Antibody Fv design against the iron donor protein CyaY

The starting design is an antibody Fv that sits on the β-sheet face of CyaY, an iron donor protein from Pseudomonadota. Its heavy-chain loops cover the strands and adjoining turns, while its light-chain loops reach a neighbouring helical turn and loop. All structures and binding changes here are computed predictions, not laboratory measurements.

Target sequence: MIESDFLQLTEKTFEEAEAFADANYPNSDSYREGNVLTIELEDGPSVVINRQEAMQEMWLAAPSGGFHFKHDADGSLRCTRDGVLFETYLQRALEGR

Starting design: VH: QVQLQQPGAELVMPGASVKLSCKASGYTFTYVSSHWVKQRPGEGLEWIGEIFDLVLFKNDNQKFKGKATLTVDKSSSTAYMQLSSLTSEDSAVYYCARTDFDYGSTPGIEYWGQGTSVTVSS VL: DIQMTQSPSSLSASLGGKVTITCKASQDIYGELAWYQHKPGKGPRLLIHYAQYKAPGIPSRFSGSGSGRDYSFSISNLEPVDIATYYCLQYYGNSTFGAGTKLELK

In silico complex, binder last:
């Protein structure tokens, strides 16, 4: 993937993750520090999303573990282990699963 | 540069507990997981477990369930492992290590302490 | 649990030579494998992560490859500082080290 396309797609992913948290967890707090987005739940763990530019991956850390995601040919961001969408993993993490 | 500082040696009695420390310097403890690894004399490396406190993640080798308890103190940048009900099988070198979530691969255990040699007296 | 079968258990090689060490996983680990160098009295040193990517500061004479269950690690142009024990580590599941390969020079 061209590096500029990766950065553009992942910036949209960060924005969508923040919007999802704001809409569904209104008492949460999100903040960006460079390539890291942290979503702090009011009564739960933090969820951390990291952009790894050298590997062209996005990573997610949650109580269930750390997971890595790459874009497929259609531009969907999928877990390297099972092909499940990033958005599904984000939802599970925020639900405590 | 990250440095992980461990005490050099611990001499302990059978049946007791010991709490091993691993103090990080030169880096914040925010986006890191801490690992512990055992090596008995003449044997290979054995992973004990990992803790990423910010996300409430713990992942433990089932062999060490009830034996090893991993904790962190974020304010002092120190990871701990408590070993309970010590026997001669627990005599080993114990390494602490870290994975920085915001560098390279998550599973790349990049930074290692020099190890603490635990001797359980017979 | 994922078992890692590392071969050989020991190697004897000449300065300037090349050695290859293998690890085979009991199941597919999707490239989630690292290689470590361990010297007496020191902590292990990360050499390779994701099967093929060198850690920062690791010389080009170290390399890794593989996929699925089968992984290889090589050192070319062997130097005296390369005397050590080498381990693979899978981190797809609960982390598991290979049994190690002790490298000696002739």
């Amino acid at each position: 993937m061209i590096e500029s396309d990766f950065l553009q797609l992942t910036e949209k992913t960060f924005e969508e993750a923040e919007a999802f948290a704001d809409a569904n967890y209104p008492n949460s707090d999100s903040y960006r520090e460079g390539n890291v987005l942290t979503i702090e739940l009011e009564d739960g763990p933090s969820v951390v999303i990291n952009r790894q530019e050298a590997m062209q991956e996005m990573w997610l850390a949650a109580p269930s573990g750390g997971f890595h995601f790459k874009h497929d040919a259609d531009g969907s961001l999928r877990c390297t282990r099972d092909g499940v969408l990033f958005e599904t993993y984000l939802q599970r993490a925020l639900e405590g699963r | 540069q990250v440095q992980l500082q461990q005490p050099g040696a611990e001499l302990v009695m059978p049946g007791a507990s010991v709490k091993l420390s691993c103090k990080a310097s030169g880096y914040t403890f925010t986006y890191v997981s801490s690992h512990w690894v055992k090596q008995r004399p003449g044997e290979g490396l054995e992973w004990i477990g990992e803790i990423f406190d910010l996300v409430l993640f713990k992942n433990d080798n089932q062999k060490f369930k009830g034996k090893a308890t991993l904790t962190v103190d974020k304010s002092s940048s120190t990871a701990y492992m408590q070993l309970s009900s010590l026997t001669s099988e627990d005599s080993a070198v114990y390494y602490c290590a870290r994975t920085d979530f915001d560098y390279g691969s998550t599973p790349g255990i990049e930074y290692w302490g020099q190890g603490t040699s635990v001797t359980v007296s017979s | 649990d994922i078992q890692m079968t590392q071969s050989p258990s020991s190697l004897s090689a000449s300065l300037g030579g090349k050695v290859t060490i293998t690890c085979k996983a009991s199941q597919d680990i999707y490239g989630e494998l690292a290689w470590y160098q361990h010297k007496p009295g020191k902590g292990p040193r990360l050499l390779i992560h994701y099967a093929q990517y060198k850690a920062p500061g690791i010389p080009s004479r170290f390399s890794g490859s593989g996929s699925g269950r089968d992984y290889s690690f090589s050192i070319s142009n062997l130097e005296p500082v390369d005397i050590a024990t080498y381990y693979c580590l899978q981190y797809y599941g609960n982390s598991t080290f290979g049994a190690g390969t002790k490298l000696e020079l002739k």

Residues are numbered sequentially along each chain, not by an antibody scheme. Each round modifies the baseline, the best design so far, and only improvements are carried forward.

Round 1. Light-chain Glu32Asn replaces a glutamate that forms a salt bridge with target Arg81. The variant shows greatly reduced predicted binding. It has no reliable pose to inspect, but a neutral amide cannot pair charges with arginine, which may explain the loss.

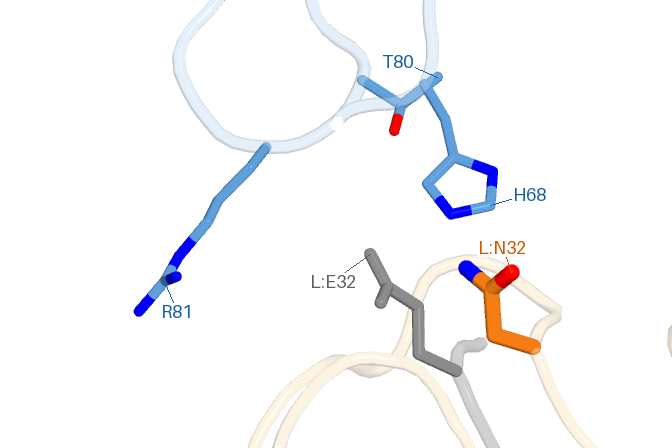
Light-chain Glu32Asn, with the old side chain gray, the new one orange, and target His68, Thr80 and Arg81 blue. Dashes in these pictures mark polar contacts in a single prediction; some don't hold up in repeat predictions, and the text doesn't count them.

Round 2. Heavy-chain Phe57Tyr adds a hydroxyl to a ring lying against target Pro63, Ser64 and Gly65. This does essentially nothing to predicted binding, and the baseline stays. Tyrosine covers the same turn, so the hydroxyl seems to contribute little.

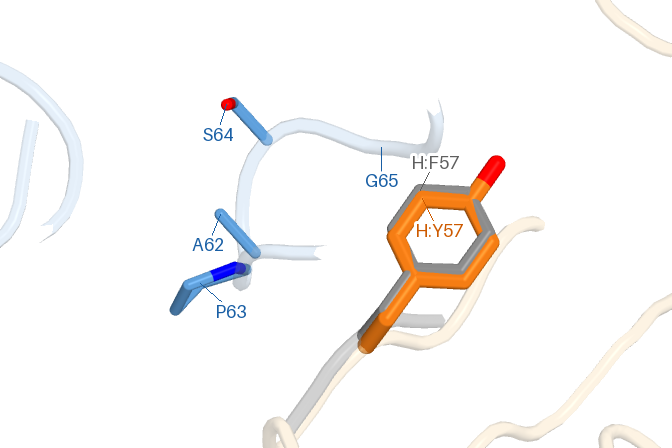
Heavy-chain Phe57Tyr with target Ala62, Pro63, Ser64 and Gly65.

Round 3. Consider heavy-chain Pro107Met with light-chain Glu32Pro and Tyr53Asp. The proline grazes target His68, the glutamate pairs with target Arg81, and the tyrosine rests on target Met55. Predicted affinity is sharply lowered, and the placement becomes uncertain. Losing Glu32 was already costly alone, so the other changes cannot be judged.

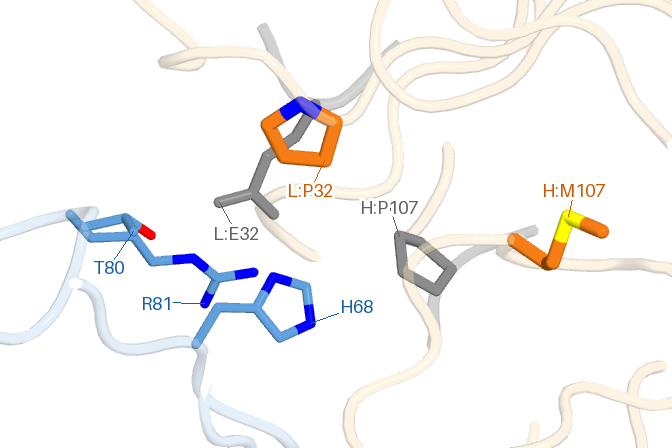
Light-chain Glu32Pro and heavy-chain Pro107Met, laid onto the earlier pose, with target His68, Thr80 and Arg81.

Round 4. Heavy-chain Phe101Leu and Gly104Pro replace a ring seated among target Val48, Asn50, Trp59, Leu60 and Ala61, and a glycine brushing target Gln52. The variant shows far weaker predicted binding, without a dependable pose. Leucine may cover this broad patch poorly, or proline may distort the loop.

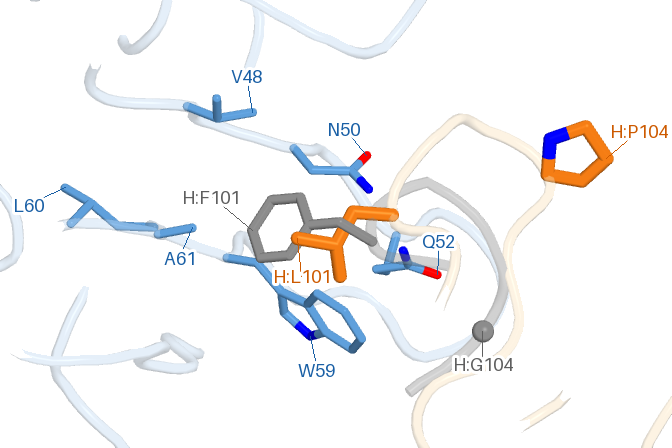
Heavy-chain Phe101Leu and Gly104Pro with target Val48, Asn50, Gln52, Trp59 and Ala61.

Round 5. Heavy-chain Leu56Val shortens a side chain that leans on target Pro45. The effect on predicted binding is a large reduction, and the Fv cannot be placed reliably. Valine branches right beside the backbone, which may suit this loop poorly, and it also has less reach.

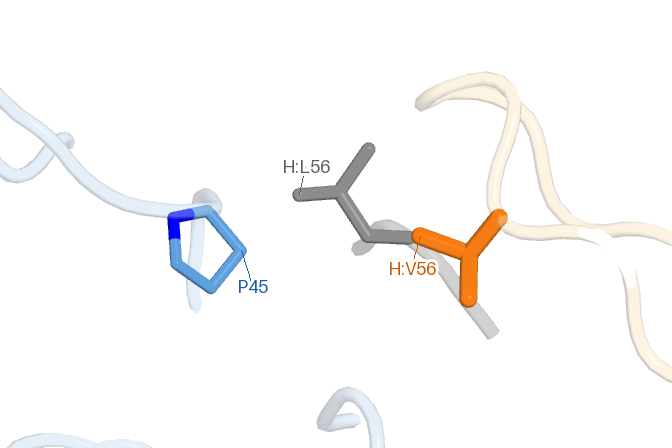
Heavy-chain Leu56Val, laid onto the earlier pose, with target Pro45.

Round 6. Consider heavy-chain Tyr31Gly and Pro107Arg with light-chain Tyr50Phe. Heavy-chain Tyr31 hydrogen-bonds to target Glu33 and Thr38 and covers target Val36 and Val48, while the proline skims target His68. Light-chain Tyr50 touches target Met55 and hydrogen-bonds to target Glu57. Predicted affinity falls steeply, leaving no trustworthy pose. Removing both tyrosines' hydrogen bonds is one plausible cause.

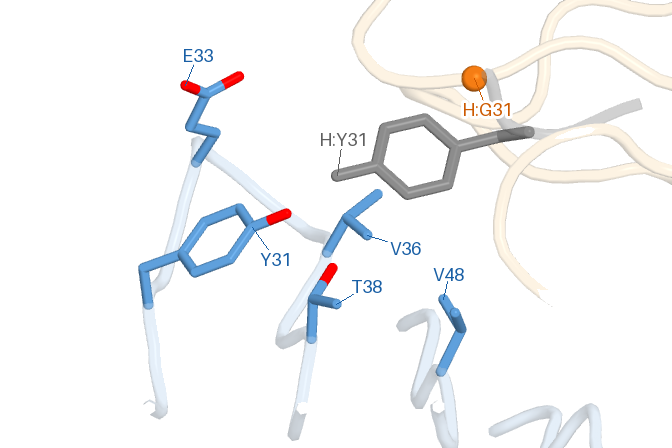
Heavy-chain Tyr31Gly with target Tyr31, Glu33, Val36, Thr38 and Val48.

Round 7. Heavy-chain Leu54Asn, Tyr103His and Thr106Val come together. The leucine lies against target Ser46, their backbones hydrogen-bonded; the tyrosine has no lasting contact, and the threonine just reaches target Trp59. The variant shows much poorer predicted binding. With the pose unresolved, contacts cannot explain why.

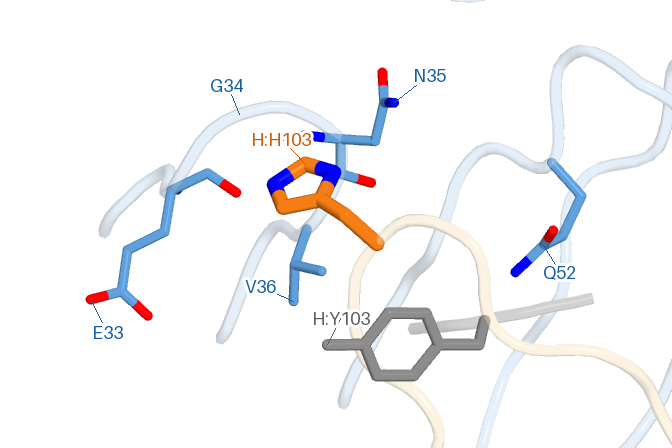
Heavy-chain Tyr103His, laid onto the earlier pose, with target Glu33, Asn35, Val36 and Gln52.

Round 8. Heavy-chain Leu54His and Asp102Asn accompany light-chain Tyr92Glu. The leucine bonds to the backbone of target Ser46, the aspartate grazes target Val36, Asn50 and Gln52, and the tyrosine holds target Arg81 through packing and a backbone hydrogen bond. Together the changes reduce predicted binding. Light-chain Glu92 keeps those contacts and adds a salt bridge to target Arg81, but light-chain Glu32 loses its own. Heavy-chain His54 moves to target Thr38 and gives up the backbone bond, a loss that merely exchanging salt bridges probably cannot offset.

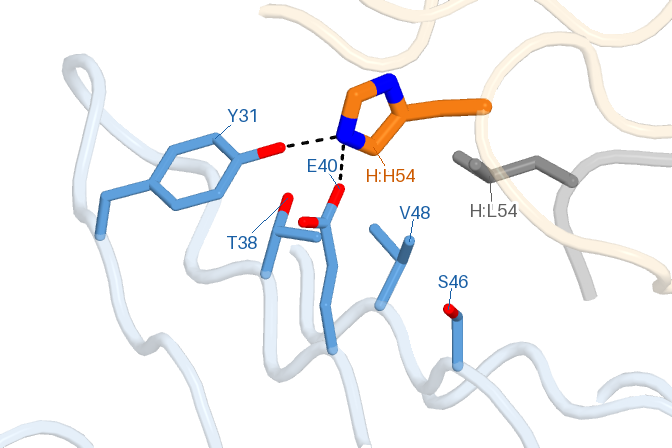
Heavy-chain Leu54His with target Thr38, Ser46 and Val48.

Round 9. Consider light-chain Tyr91Glu, at a position in marginal contact with target Arg81. Predicted affinity is about level, so the baseline stands. The glutamate hardly reaches the arginine either, suggesting that an opposite charge needs closer placement to help.

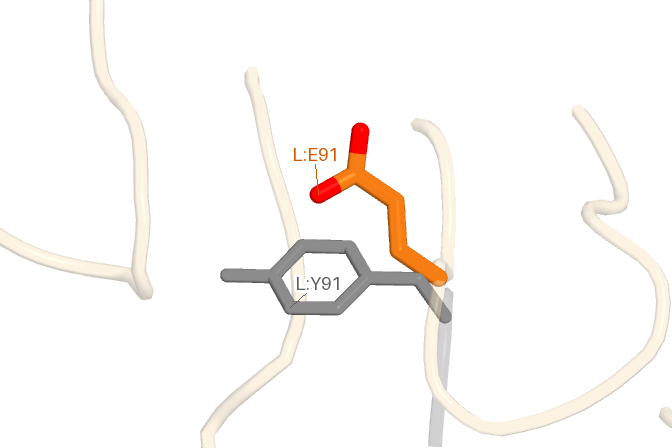
Light-chain Tyr91Glu, with no target residue near enough to draw.

Round 10. Heavy-chain Leu56Ile swaps the leucine on target Pro45 for its isomer. The variant shows greatly reduced predicted binding and no settled pose. Isoleucine matches leucine's size but branches like valine, so shape looks more important here than hydrophobic bulk.

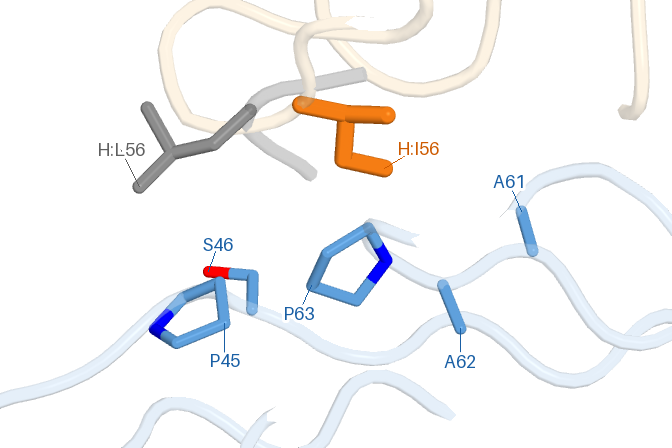
Heavy-chain Leu56Ile with target Pro45, Ser46 and Pro63.

Round 11. Heavy-chain Phe52Asp, Phe101Asn and Pro107Ala replace a ring on target Ala61, the ring among target Val48, Trp59 and their neighbours, and the proline near target His68. They cut predicted binding severely. No pose is credible, probably because small polar groups match this largely nonpolar surface poorly.

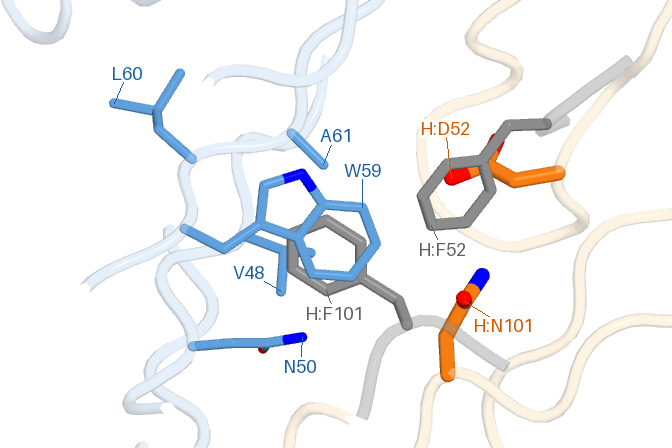
Heavy-chain Phe101Asn and Phe52Asp with target Val48, Asn50, Trp59 and Ala61.

Round 12. Consider heavy-chain Leu56Arg and Phe57Leu, where the old residues touch target Pro45 and the target's Pro63–Gly65 turn, respectively. Predicted affinity is raised, and both changes enter the baseline. Heavy-chain Arg56 spans target Gly44 and Pro45, while Leu57 retains only target Gly65. Heavy-chain Val55 gains target Val48, although Phe101 sheds some packing. Arginine's long, unbranched stem may fit this edge, but neither change is tested alone.

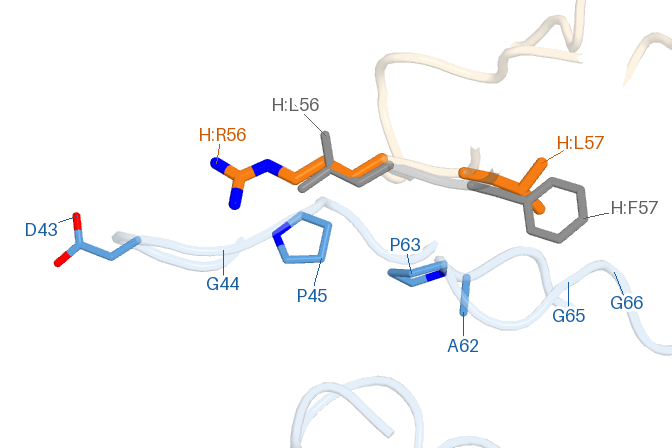
Heavy-chain Leu56Arg and Phe57Leu with target Gly44, Pro45, Pro63 and Gly65.

Round 13. Heavy-chain Arg56Pro and light-chain Tyr30Phe replace the arginine along target Gly44 and Pro45 and a tyrosine against target Arg81. The variant shows far weaker predicted binding, with its placement in doubt. Proline restricts the backbone, which would fit the results for valine and isoleucine, though the lost hydroxyl could contribute.

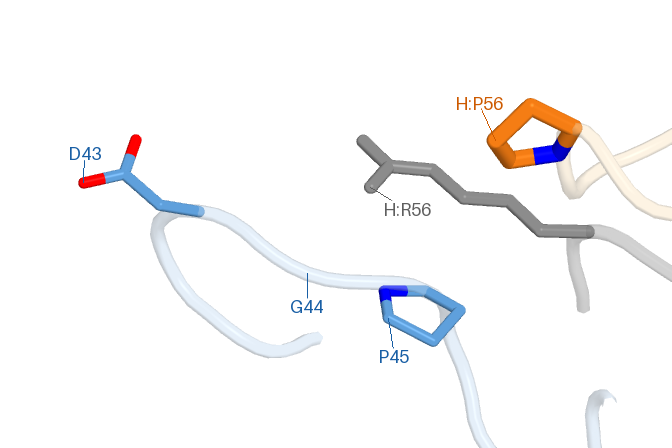
Heavy-chain Arg56Pro, laid onto the earlier pose, with target Asp43, Gly44 and Pro45.

Round 14. Heavy-chain Asp102Arg joins light-chain Tyr30His and Gly93Glu. The aspartate's backbone hydrogen-bonds to target Gln52, the tyrosine rests on target Arg81, and the glycine has no stable contact. The changes improve predicted binding, and all join the baseline. Heavy-chain Arg102 forms a salt bridge with target Glu33 and lies against target Val36, and heavy-chain Tyr31 gains a hydrogen bond to target Tyr31. Light-chain His30 only brushes target Thr80 and Glu93 stays unengaged, making the charge reversal the likeliest, though unproven, contributor.

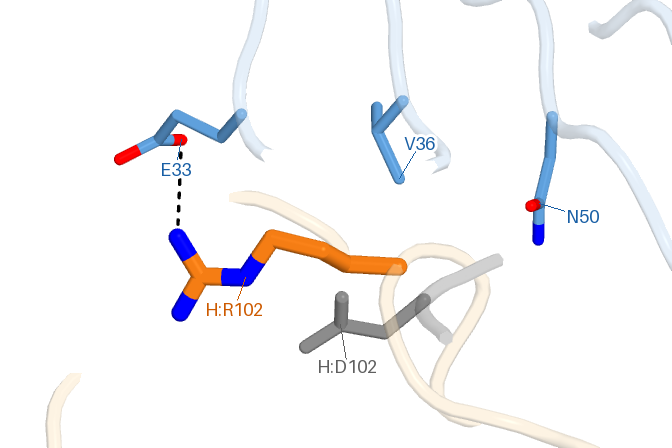
Heavy-chain Asp102Arg with target Glu33, Val36 and Asn50.

Round 15. Consider heavy-chain Arg102Phe and Gly104Arg. The old arginine engages target Glu33 and Val36, and the glycine's backbone now bonds to target Gln52. Predicted affinity is lowered. Phenylalanine keeps the valine contact without the salt bridge, the new arginine finds no steady partner, and the bond between heavy-chain Tyr31 and target Tyr31 disappears. These polar losses may together explain the decline.

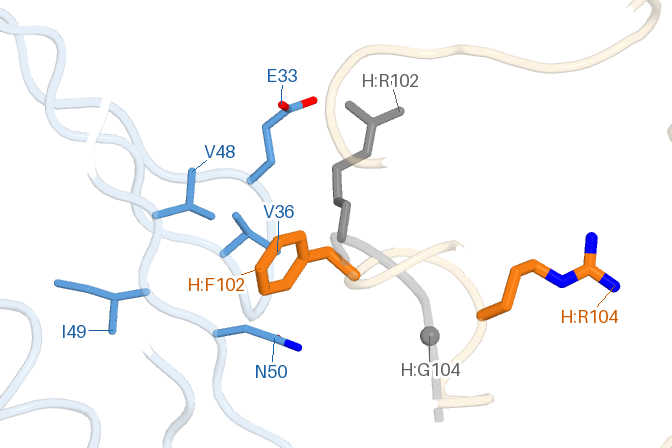
Heavy-chain Arg102Phe and Gly104Arg with target Glu33, Val36, Val48 and Asn50.

Round 16. Heavy-chain Ser105Asp and light-chain Tyr50Asn replace a serine skimming target Gln52 and Met55, and a tyrosine that covers target Met55 and Glu57 and hydrogen-bonds to the latter. The variant shows essentially unchanged predicted binding and is not kept. Light-chain Asn50 retains only target Met55, and heavy-chain Arg102 loses its salt bridge. A new hydrogen bond from light-chain His30 to the backbone of target Thr80 may compensate.

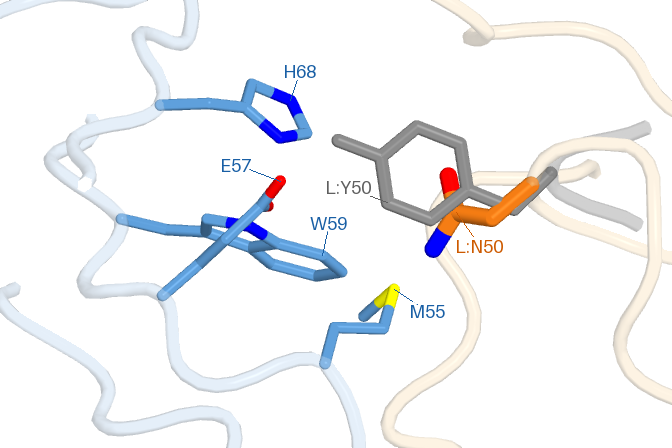
Light-chain Tyr50Asn with target Met55, Glu57, Trp59 and His68.

Round 17. Heavy-chain Phe52Val removes the ring on target Ala61, and light-chain Tyr50Ala the ring on target Met55 and Glu57. The effect is to reduce predicted binding. The Fv shifts: heavy-chain Val52 has no consistent contact, and Phe101 leaves target Trp59 and Ala61. Light-chain Ala50 still touches target Met55, but light-chain Glu32 loses its salt bridge and approaches the like-charged target Glu57. One or both rings probably help hold the orientation.

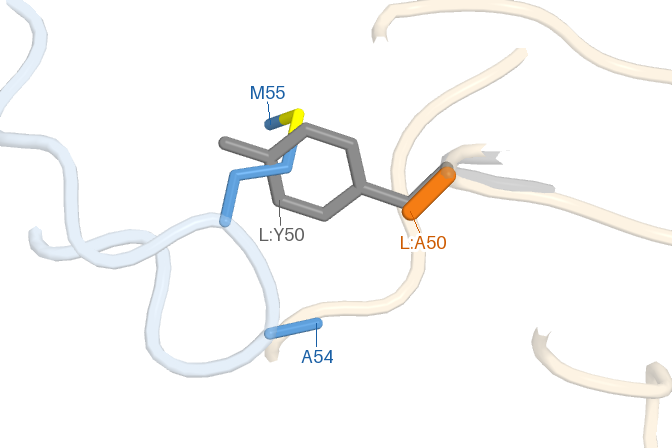
Light-chain Tyr50Ala, with the old binder laid onto the new pose, beside target Ala54 and Met55.

Round 18. Consider heavy-chain Pro107Leu, where the proline now rests on target Trp59. Predicted affinity is greatly raised, and the variant becomes the baseline. Leucine keeps that contact and extends to target Gly66, Phe67 and His68, while light-chain Tyr50 also gains target His68. The longer nonpolar side chain likely fills space that proline left open, outweighing the lost bond between heavy-chain Tyr31 and target Tyr31.

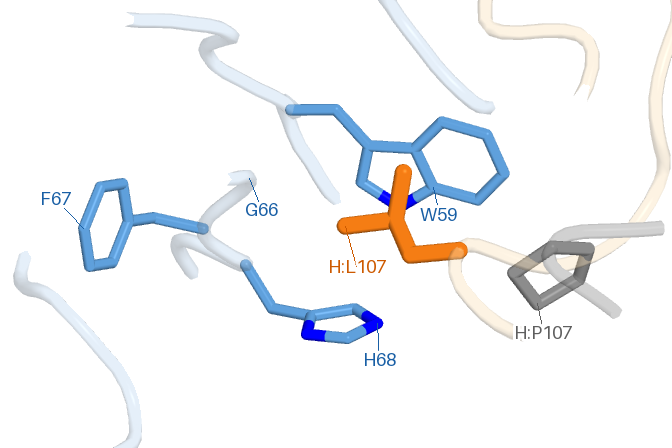
Heavy-chain Pro107Leu with target Trp59, Gly66, Phe67 and His68.

The best design carries heavy-chain Leu56Arg, Phe57Leu, Asp102Arg and Pro107Leu with light-chain Tyr30His and Gly93Glu. It has a confidently modelled interface and is predicted to bind far better than the starting design.

Final design: VH: QVQLQQPGAELVMPGASVKLSCKASGYTFTYVSSHWVKQRPGEGLEWIGEIFDLVRLKNDNQKFKGKATLTVDKSSSTAYMQLSSLTSEDSAVYYCARTDFRYGSTLGIEYWGQGTSVTVSS VL: DIQMTQSPSSLSASLGGKVTITCKASQDIHGELAWYQHKPGKGPRLLIHYAQYKAPGIPSRFSGSGSGRDYSFSISNLEPVDIATYYCLQYYENSTFGAGTKLELK

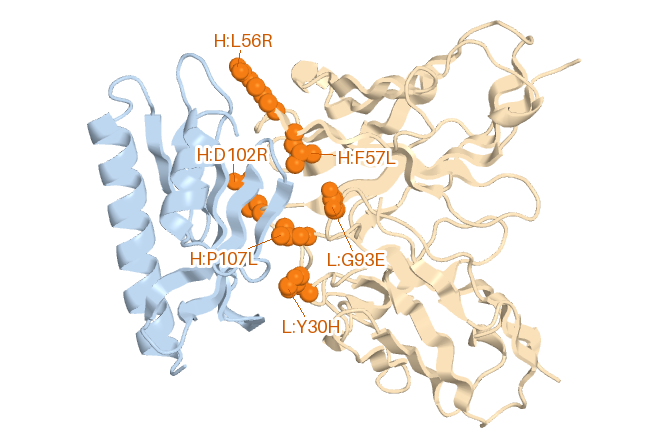
The whole final complex, with the target pale blue, the binder pale orange, and side chains that differ from the start as orange spheres.

Against CyaY, the predictions favor nonpolar coverage of the sheet. Aromatic heavy-chain Phe101 and Phe52 cover the patch around target Val48, Trp59 and Ala61, and heavy-chain Leu107, the only gain traced to a single change, extends that coverage to target His68. At the edges, the favored design keeps heavy-chain Tyr31 hydrogen-bonded to target Thr38, heavy-chain Leu54 backbone-paired with target Ser46, and leucine or arginine at heavy-chain 56 beside target Pro45.

They also favor well-placed opposite charges: most clearly light-chain Glu32 facing target Arg81, and less certainly heavy-chain Arg102 facing target Glu33. Heavy-chain 57 and light-chain 91 appear more forgiving. The predictions argue against removing the acid at light-chain 32, putting valine, isoleucine or proline at heavy-chain 56, and making combinations that replace the central aromatic rings with smaller or polar side chains.